# Supplementary Note: Sequential replacements in a helical minibinder against inosose dehydratase

Target, bacterial inosose dehydratase (possibly one domain of it): MGKIQFGSEVYTWFMQGTGKGYDNKLDHMIKVASEAGFTGIEPMVLEISQSALGCSKYWLGPQIDPIKMKDTLQQYNMKLCGLALVCAWDGETEAPNEREAADFTINYLKHFPGAMLGTVTLPSGRTKDLQKRRLNVAKNINAVSQRAHDAGLVCSYHPNSPPASLVRTQEDYDVVLSSLDPKVTGWTPDVGHIIRGGMDVIATLNKWQHLVNHIHYKDFSGNGAEPWAQMGTGKLDFHKITEWLVARNYSGWIICEDEAHCAVDDPDGVTKQNGQWCKDNLHPIAGL

Starting binder, 87 residues: MTFEEIEKLLDKILDSEDKKTASDARDIISIFFMTIPNLKPKDIEEFVDDLIDEAKEEGYSKKAVEIAKDALEEFVKAYYKKYGRNN

Modelled complex:
Amino acid sequence: MGKIQFGSEVYTWFMQGTGKGYDNKLDHMIKVASEAGFTGIEPMVLEISQSALGCSKYWLGPQIDPIKMKDTLQQYNMKLCGLALVCAWDGETEAPNEREAADFTINYLKHFPGAMLGTVTLPSGRTKDLQKRRLNVAKNINAVSQRAHDAGLVCSYHPNSPPASLVRTQEDYDVVLSSLDPKVTGWTPDVGHIIRGGMDVIATLNKWQHLVNHIHYKDFSGNGAEPWAQMGTGKLDFHKITEWLVARNYSGWIICEDEAHCAVDDPDGVTKQNGQWCKDNLHPIAGL
Amino acid sequence: MTFEEIEKLLDKILDSEDKKTASDARDIISIFFMTIPNLKPKDIEEFVDDLIDEAKEEGYSKKAVEIAKDALEEFVKAYYKKYGRNN
Repeated sequence: MGKIQFGSEVYTWFMQGTGKGYDNKLDHMIKVASEAGFTGIEPMVLEISQSALGCSKYWLGPQIDPIKMKDTLQQYNMKLCGLALVCAWDGETEAPNEREAADFTINYLKHFPGAMLGTVTLPSGRTKDLQKRRLNVAKNINAVSQRAHDAGLVCSYHPNSPPASLVRTQEDYDVVLSSLDPKVTGWTPDVGHIIRGGMDVIATLNKWQHLVNHIHYKDFSGNGAEPWAQMGTGKLDFHKITEWLVARNYSGWIICEDEAHCAVDDPDGVTKQNGQWCKDNLHPIAGL
Repeated sequence: MTFEEIEKLLDKILDSEDKKTASDARDIISIFFMTIPNLKPKDIEEFVDDLIDEAKEEGYSKKAVEIAKDALEEFVKAYYKKYGRNN
């Protein structure tokens, strides 16, 4: 049986809108995730318009310093699961800001052996040059992954599903995932994004199982207007998905996040409830 | 108007809306702010048009889409006034 660990995604706290409420609060998020029973945290490297909103660089606050991050993680007995590097990736080559963020992320992760570099695509629009831009995404992600691989890091690509998302439907997955270089780029299924994108979760996991090296759990309501549900209250069968992982000897993180309306109101409380829900319902399946 | 002034006006408008409409509008607008650092200035208006068109096909509140569209158009105007269109 592989070794499964449960971590918390920082995006749950971004659900206050534009990130203002929790900017510079990564130490708080790590504390809350630890109290919730998670053993790891997955921050974003997220470029919000700093000049417009006054947010900290990459939304990392003081923990942008890897020494400060090590101290914070040690204080709360937490691991860094990885960083989610969020860019568009859809140009013919990496944009200057994308290259800067990728170089920052690679150098940062050298301080955290075993932590993963996750790439995430921004929703950059679907109406112009879709095929060319989808192929560009794969090419640029493979290029980042190759550089990270050469530095000793493990990489994984995480598609999403919000409006204007470039990689969202089955056709999008077929183009982009088949174009990943499996020697350097794995796949992070997010089971909520899969079902929001109109796909069957287990069938999609089966089709691309050879790429799976990370996974996000996010629950789906079945309602397009409020597509997200707090973990355990929606349409996804996390028991079945966790059994799928165990049957394949998955060793790695299950990253929990929440975009539901309740996370807007109380991301700390949602995180604690999700941690308890995982303990009660998923830890026995995962051999914890 | 400046970004700060637009944001304050938007907050007042959304405070008077039901919770779903406010949440939907903020979700759409957040996509804009996450994405614009990766766009050339000349492409921002087209991106906003694409985002709003895609959002109409989701299950967002129709009123939320209208509020988000109006807000994003004001943010684009403020962006171009501050940074120029073709840089």

All structures and binding effects described here are computed, not measured; each outcome was judged from a modelled complex.

## S23R + T35S + E58D

The first mutant carries three replacements. On binder helix 2, S23 barely reaches the target's H261, while the side chain of T35 hydrogen-bonds to the backbone of target P123. On helix 3, E58 lies against target P163 and forms salt bridges with target R168 and R196.

The thing to know about S23R + T35S + E58D is that it is predicted to strengthen the interaction with the target. All three replacements are carried forward. R23 now packs on and hydrogen-bonds to H261 and pairs with target D265, whereas S35 and D58 keep the contacts of their predecessors. The new contacts point to the added positive charge at 23, though no variant isolates it.

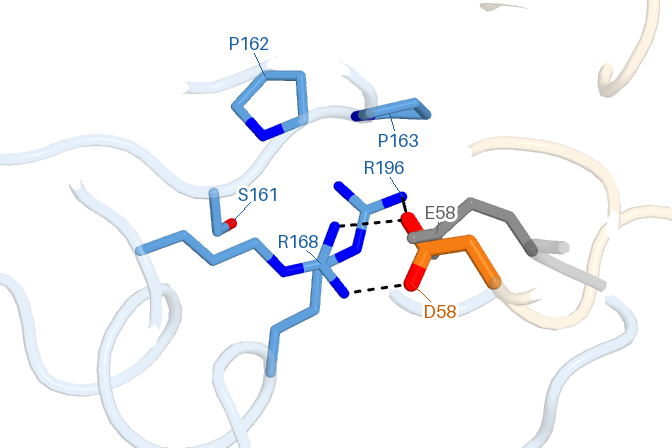
Close-up of E58D, with the old side chain in gray, the new one in orange and target residues S161, P162, P163, R168 and R196 in blue. Only one of the repeated predictions is pictured each time, with dashes for its possible hydrogen bonds; the text counts only contacts that most of the models share.

## D15E + E54D

D15, on binder helix 1, has no steady contact with the target. E54, on helix 3, rests against target P163.

In this model, D15E + E54D appears to leave the binder better at binding the target, and both replacements join the incumbent. D54 stays against P163 and its side chain gains a hydrogen bond to the backbone of target A164. Nearby, binder P37 reaches target S49 and F47 reaches A164. The shorter acid probably suits this spot, since E15 still touches nothing.

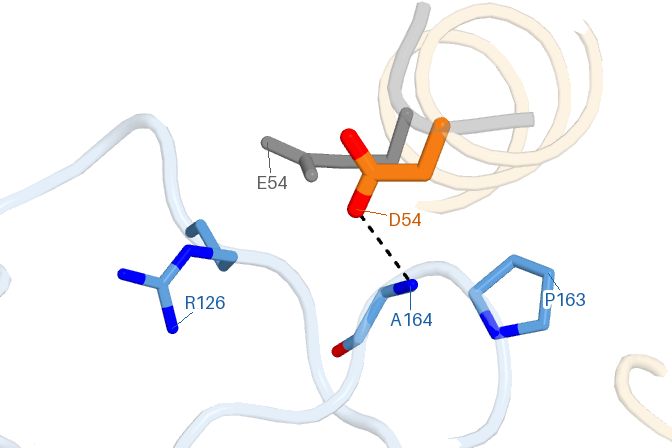
Close-up of E54D beside target residues R126, P163 and A164.

## I31L + A64N

I31 sits on binder helix 2 against three target prolines or their neighbors in sequence: P123, P162 and P163. A64, on helix 4, has no steady target contact.

The short version for I31L + A64N: likely much worse binding, by prediction. The incumbent stays. The model no longer places the binder with confidence, so new contacts cannot be read. Leucine is as greasy as isoleucine and similar in size, so simple chemistry does not explain the drop, and the two replacements cannot be separated.

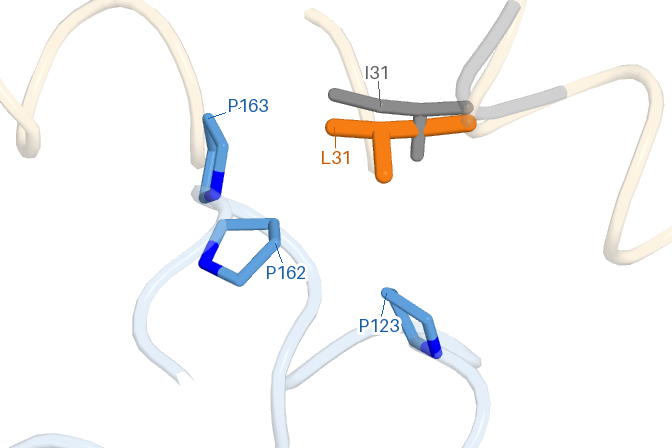
Close-up of I31L beside target residues P123, P162 and P163.

## D24H + N38F + R85K

On binder helix 2, D24 only grazes target A225 and H261. Further along, N38 packs on target C87, A88 and L122 and hydrogen-bonds to N97. R85, in the C-terminal loop, touches nothing on the target.

Annotation // D24H + N38F + R85K // predicted, probably a better binder. The incumbent takes all three. H24 packs on A225 and E226 and hydrogen-bonds to E226. F38 gives up its predecessor's hydrogen bond to N97 but spreads over E47, C87, A88, N97, E98 and L122, while the backbone of binder P37 now bonds to N97. K85 remains idle. A large aromatic ring probably covers this mostly nonpolar patch better than a small amide, although H24 may contribute too.

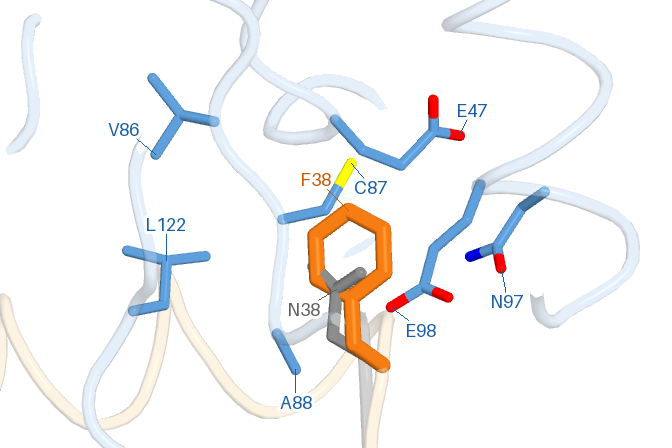
Close-up of N38F beside target residues E47, V86, C87, A88, N97, E98 and L122.

## F3K + D27E + F38H + E46Q

F3, on binder helix 1, and D27, on helix 2, make only marginal contact, with target S51 and A225 respectively. F38 covers the patch just described, and E46, on helix 3, packs on target K128.

The F3K + D27E + F38H + E46Q variant was built from the running best. Toward the target, it is predicted to be much the weaker binder, and the incumbent is kept. The whole pose shifts. H38 retains only A88 and L122, Q46 moves to T127, K3 packs on L53, and E27 loses its faint contact. Binder I31 and M34 also lose target neighbors. Histidine's smaller, more polar ring is a plausible contributor, but four replacements changed together.

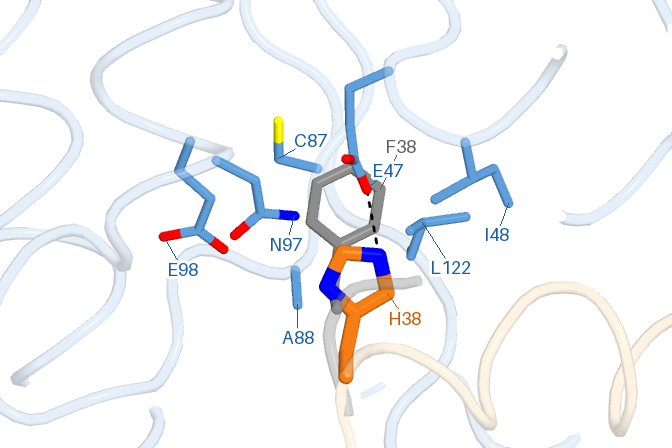
Close-up of F38H beside target residues E47, I48, C87, A88, N97, E98 and L122.

## K20L + M34Q + D50F

K20, on binder helix 2, barely meets target E226. M34, on the same helix, packs among target Y11, F14 and L122. D50, on helix 3, packs on G125 and T127, hydrogen-bonds to T127's side chain, and also bonds to the backbone of R126 and T127.

The thing to know about K20L + M34Q + D50F is that it is predicted to weaken the interaction with the target severely. It is set aside. No reliable placement emerges, so the new side chains have no contacts to report. One likely reason is mismatch: a polar amide replaces a greasy side chain at 34, and phenylalanine at 50 cannot make the aspartate's side-chain hydrogen bonds.

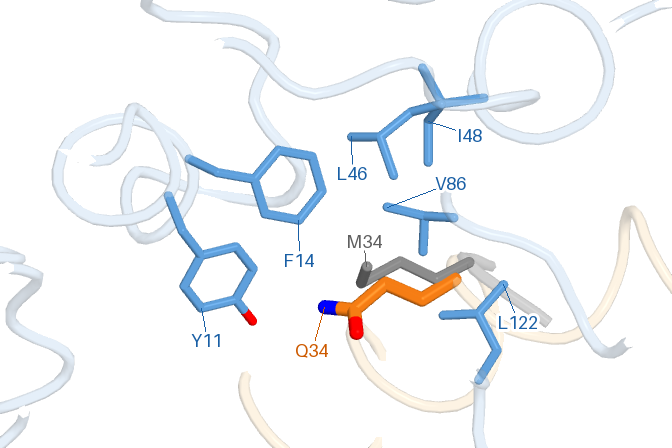
Close-up of M34Q, laid onto the earlier design's pose, beside target residues Y11, F14, L46, I48, V86 and L122.

## F3L + F47M + D50Y + D58V

F3 still grazes target S51. On binder helix 3, F47 packs on target P123 and S124, and D50 holds its hydrogen bonds around R126 and T127. D58 forms salt bridges with R168 and R196, and its backbone bonds to that of A225.

In this model, F3L + F47M + D50Y + D58V appears to leave the binder much worse at binding the target. The incumbent is unchanged. Y50 keeps a bond to the backbone of R126 but loses T127; M47 trades P123 for G125; L3 packs on A52. V58 merely brushes P163, G224 and A225. Uncharged valine cannot pair with the two arginines, which probably costs binding, though its share is unknown.

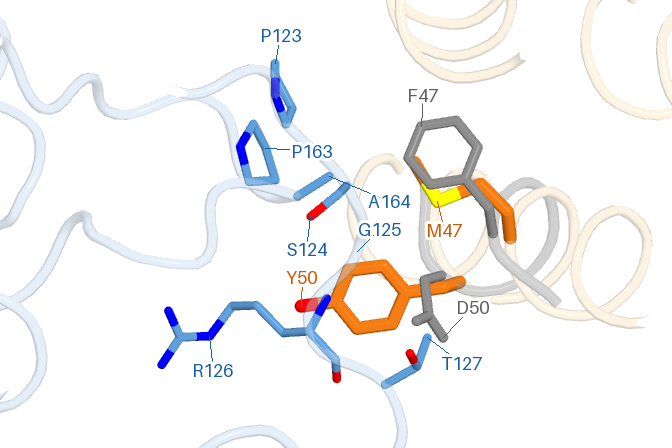
Close-up of D50Y and F47M beside target residues P123, S124, G125, R126, T127, P163 and A164.

## S35A + P37G + F38H + D58E

Three replacements fall on binder helix 2: S35 bonds to the backbone of target P123, P37 packs on E47 while its backbone bonds to N97, and F38 covers its broad patch. D58, on helix 3, pairs with R168 and R196.

The short version for S35A + P37G + F38H + D58E: likely worse binding, by prediction, and the incumbent remains. A35 loses the hydrogen bond, G37 keeps only its backbone bond to N97, and H38 contacts just C87, A88 and L122. E58 preserves both salt bridges, so the likelier cause is lost contact along helix 2.

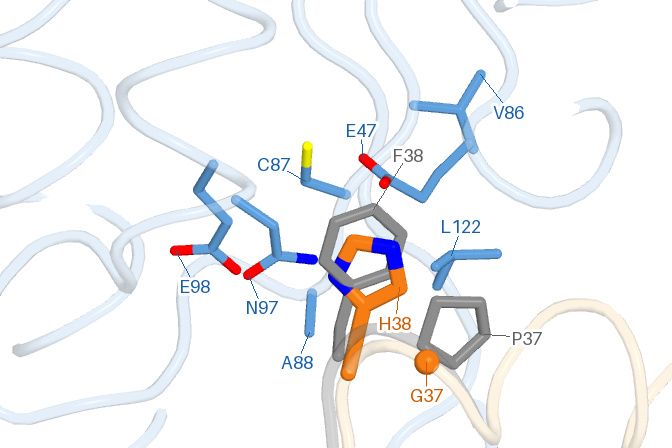
Close-up of F38H and P37G beside target residues E47, V86, C87, A88, N97, E98 and L122.

## F3K + A55S

F3 makes its usual slight contact with target S51. A55, on binder helix 3, packs on target P163.

Annotation // F3K + A55S // predicted, probably a much poorer binder. Neither replacement is kept. K3 gains a hydrogen bond to target T18, but S55 only skims P163. Elsewhere, M34 loses Y11, and D50 loses G125 and its bond to the backbone of R126. Serine's added polarity may suit the proline less well, yet these local changes hardly account for so large a drop.

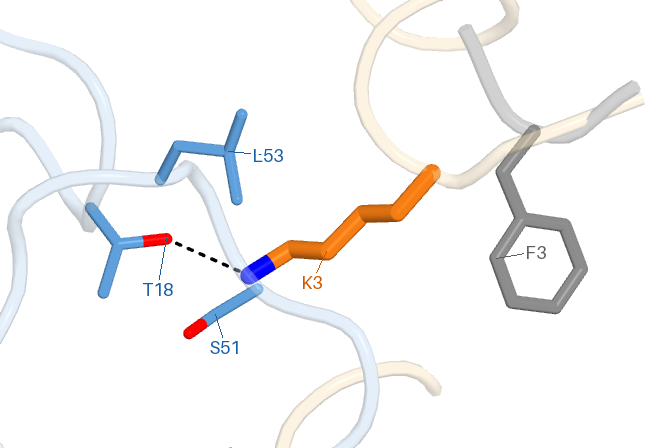
Close-up of F3K beside target residues T18, S51 and L53.

## E17L + I36L + A64G + A71L

None of these four positions steadily touches the target: E17 is in a binder loop, I36 on helix 2, and A64 and A71 on helix 4.

The E17L + I36L + A64G + A71L variant was built from the running best. Toward the target, it is predicted to be the stronger binder, and it becomes the incumbent. Yet none of the new side chains gains a steady target contact, and M34 loses Y11. The contacts therefore do not explain the gain, nor show which replacement matters.

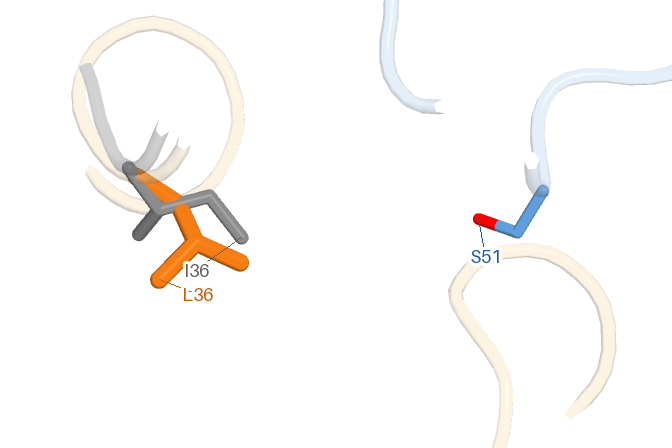
Close-up of I36L beside target residue S51.

## K12E + A55S

K12, on binder helix 1, has no steady target contact; A55 packs on target P163.

The thing to know about K12E + A55S is that it is predicted to weaken the interaction with the target greatly. The incumbent stands. E12 still touches nothing, and S55 only skims P163. That small loss does not explain the size of the effect, and the charge reversal at 12 was never tried alone.

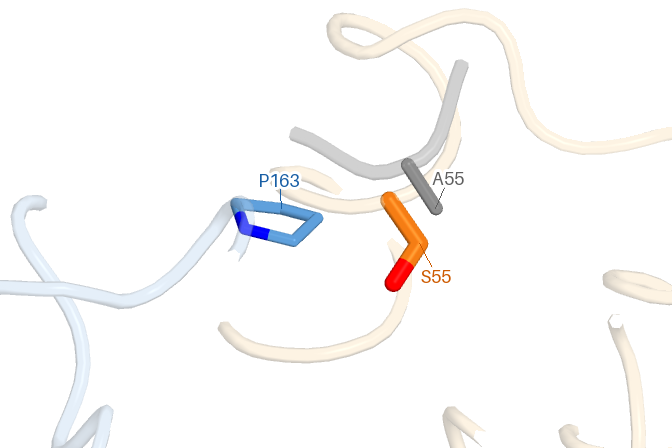
Close-up of A55S beside target residue P163.

## F3K + S16G + A22K

F3 now lies lightly near target S49 and S51. S16, on binder helix 1, and A22, on helix 2, have no steady target contact.

In this model, F3K + S16G + A22K appears to leave the binder no better or worse at binding the target, so the incumbent is retained. K3 hovers near T18, S49 and S51, while G16 and K22 stay clear of the target. H24 loses A225, but binder R26 no longer crowds the like-charged target K20. With such slight contact at 3, little change is unsurprising.

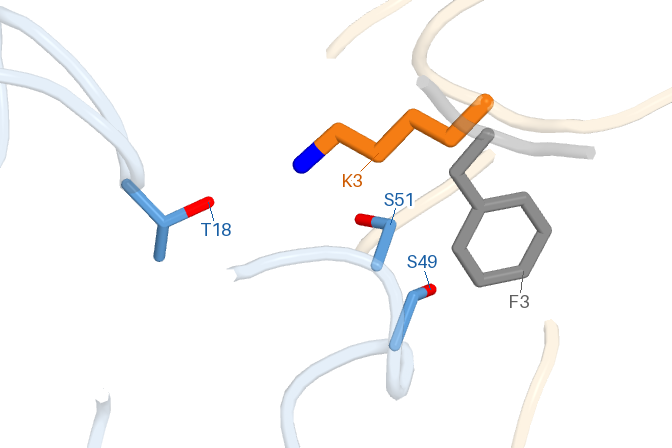
Close-up of F3K beside target residues T18, S49 and S51.

## F3K + A55S + S61D

F3 grazes target S49 and S51, A55 packs on P163, and S61, in a binder loop, touches nothing on the target.

The short version for F3K + A55S + S61D: likely no change, by prediction. The incumbent is kept. K3 now brushes I48, S55 barely meets P163, and D61 makes no contact. R26 again moves away from target K20. Serine at 55 is thus not always costly in the model; the contacts do not show why it fares differently here.

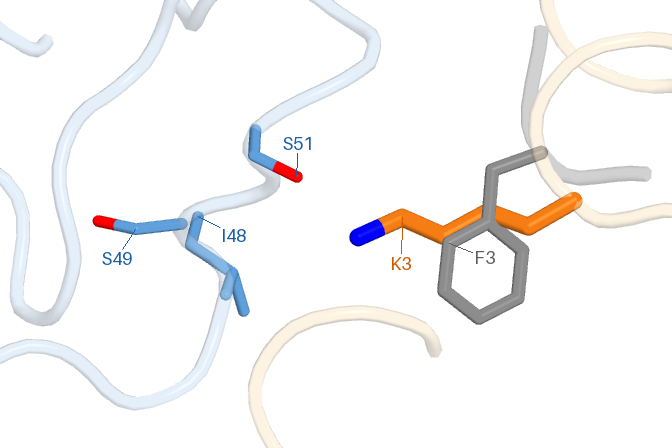
Close-up of F3K beside target residues I48, S49 and S51.

## K42Y + F47L + L51G

All three positions lie on binder helix 3. K42 sits near the like-charged target K128; F47 packs on P123, S124, G125 and A164; L51 packs on P163 and A164.

Annotation // K42Y + F47L + L51G // predicted, probably a far worse binder. The incumbent holds. Y42 packs on K128 and R133 and hydrogen-bonds to R133, but L47 barely meets S124 and G51 touches nothing. H24 also loses A225 and E226. The shrinkage of two hydrophobic side chains probably outweighs the tyrosine's new contacts.

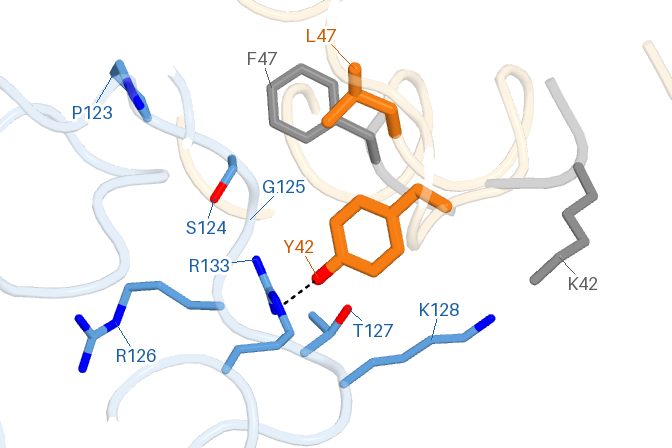
Close-up of F47L and K42Y beside target residues P123, S124, G125, R126, T127, K128 and R133.

## M34F + S35N + E46A

On binder helix 2, M34 packs on target F14 and L122, and S35 bonds to the backbone of P123. On helix 3, E46 pairs with K128 and hydrogen-bonds to T127.

The M34F + S35N + E46A variant was built from the running best. Toward the target, it is predicted to be the weaker binder, and the incumbent survives. F34 keeps F14 but loses L122; N35 retains its bond; A46 touches nothing. Binder D54 and E57 gain salt bridges with target R126. Losing the negative charge opposite K128 is a likely cost, though M34F could share it.

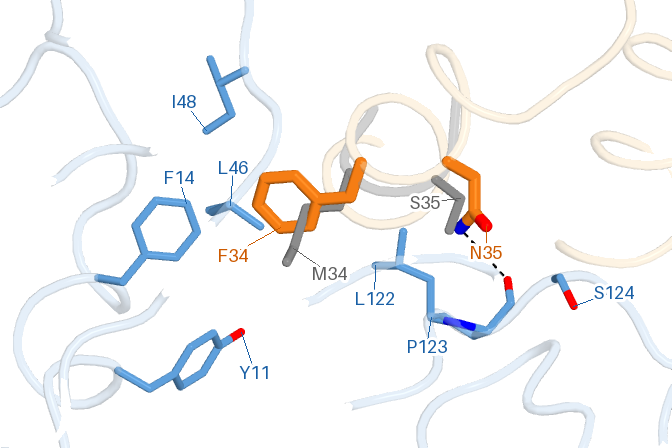
Close-up of M34F and S35N beside target residues Y11, F14, L46, I48, L122, P123 and S124.

## Best design

The overall best is the E17L + I36L + A64G + A71L mutant, which also carries every replacement accepted before it. It is predicted to bind far better than the starting design.

Best binder sequence: MTFEEIEKLLDKILESLDKKTARHARDIISIFFMSLPFLKPKDIEEFVDDLIDDAKEDGYSKKGVEIAKDLLEEFVKAYYKKYGKNN

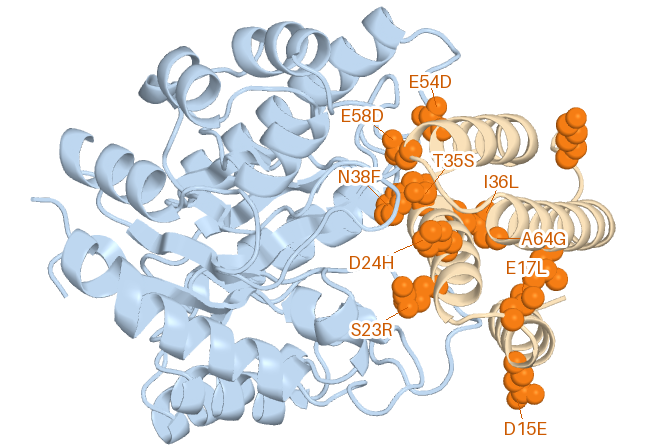
The whole complex, with the target in pale blue, the binder in pale orange and the side chains that differ from the start as orange spheres.

## What this target wants from a binder

The predictions favor a two-helix face with greasy side chains at its center and charged or polar ones placed to match the target. On helix 2, a broad aromatic at 38 suits the patch around C87, A88 and L122; histidine there appears only in weaker mutants. I31 and M34 fill neighboring hydrophobic sites, and their tested substitutes all sit in losing combinations. A small hydroxyl at 35 reaches the backbone of P123. At the helix's start, R23 and H24 engage H261 and E226.

On helix 3, F47 and L51 supply hydrophobic cover near P123, P163 and A164. Acids belong at 46 facing K128, at 50 beside R126 and T127, at 54 near A164, and at 58 opposite R168 and R196, where aspartate and glutamate both keep the salt bridges.

The predictions advise against trimming the hydrophobic residues or neutralizing those acids, though no such change was tested alone. Alanine at 55 is the safer choice, as serine gave mixed results. Position 3 looks tolerant, with lysine neutral in two mutants. Finally, residues away from the interface can still matter, for reasons the contacts do not reveal.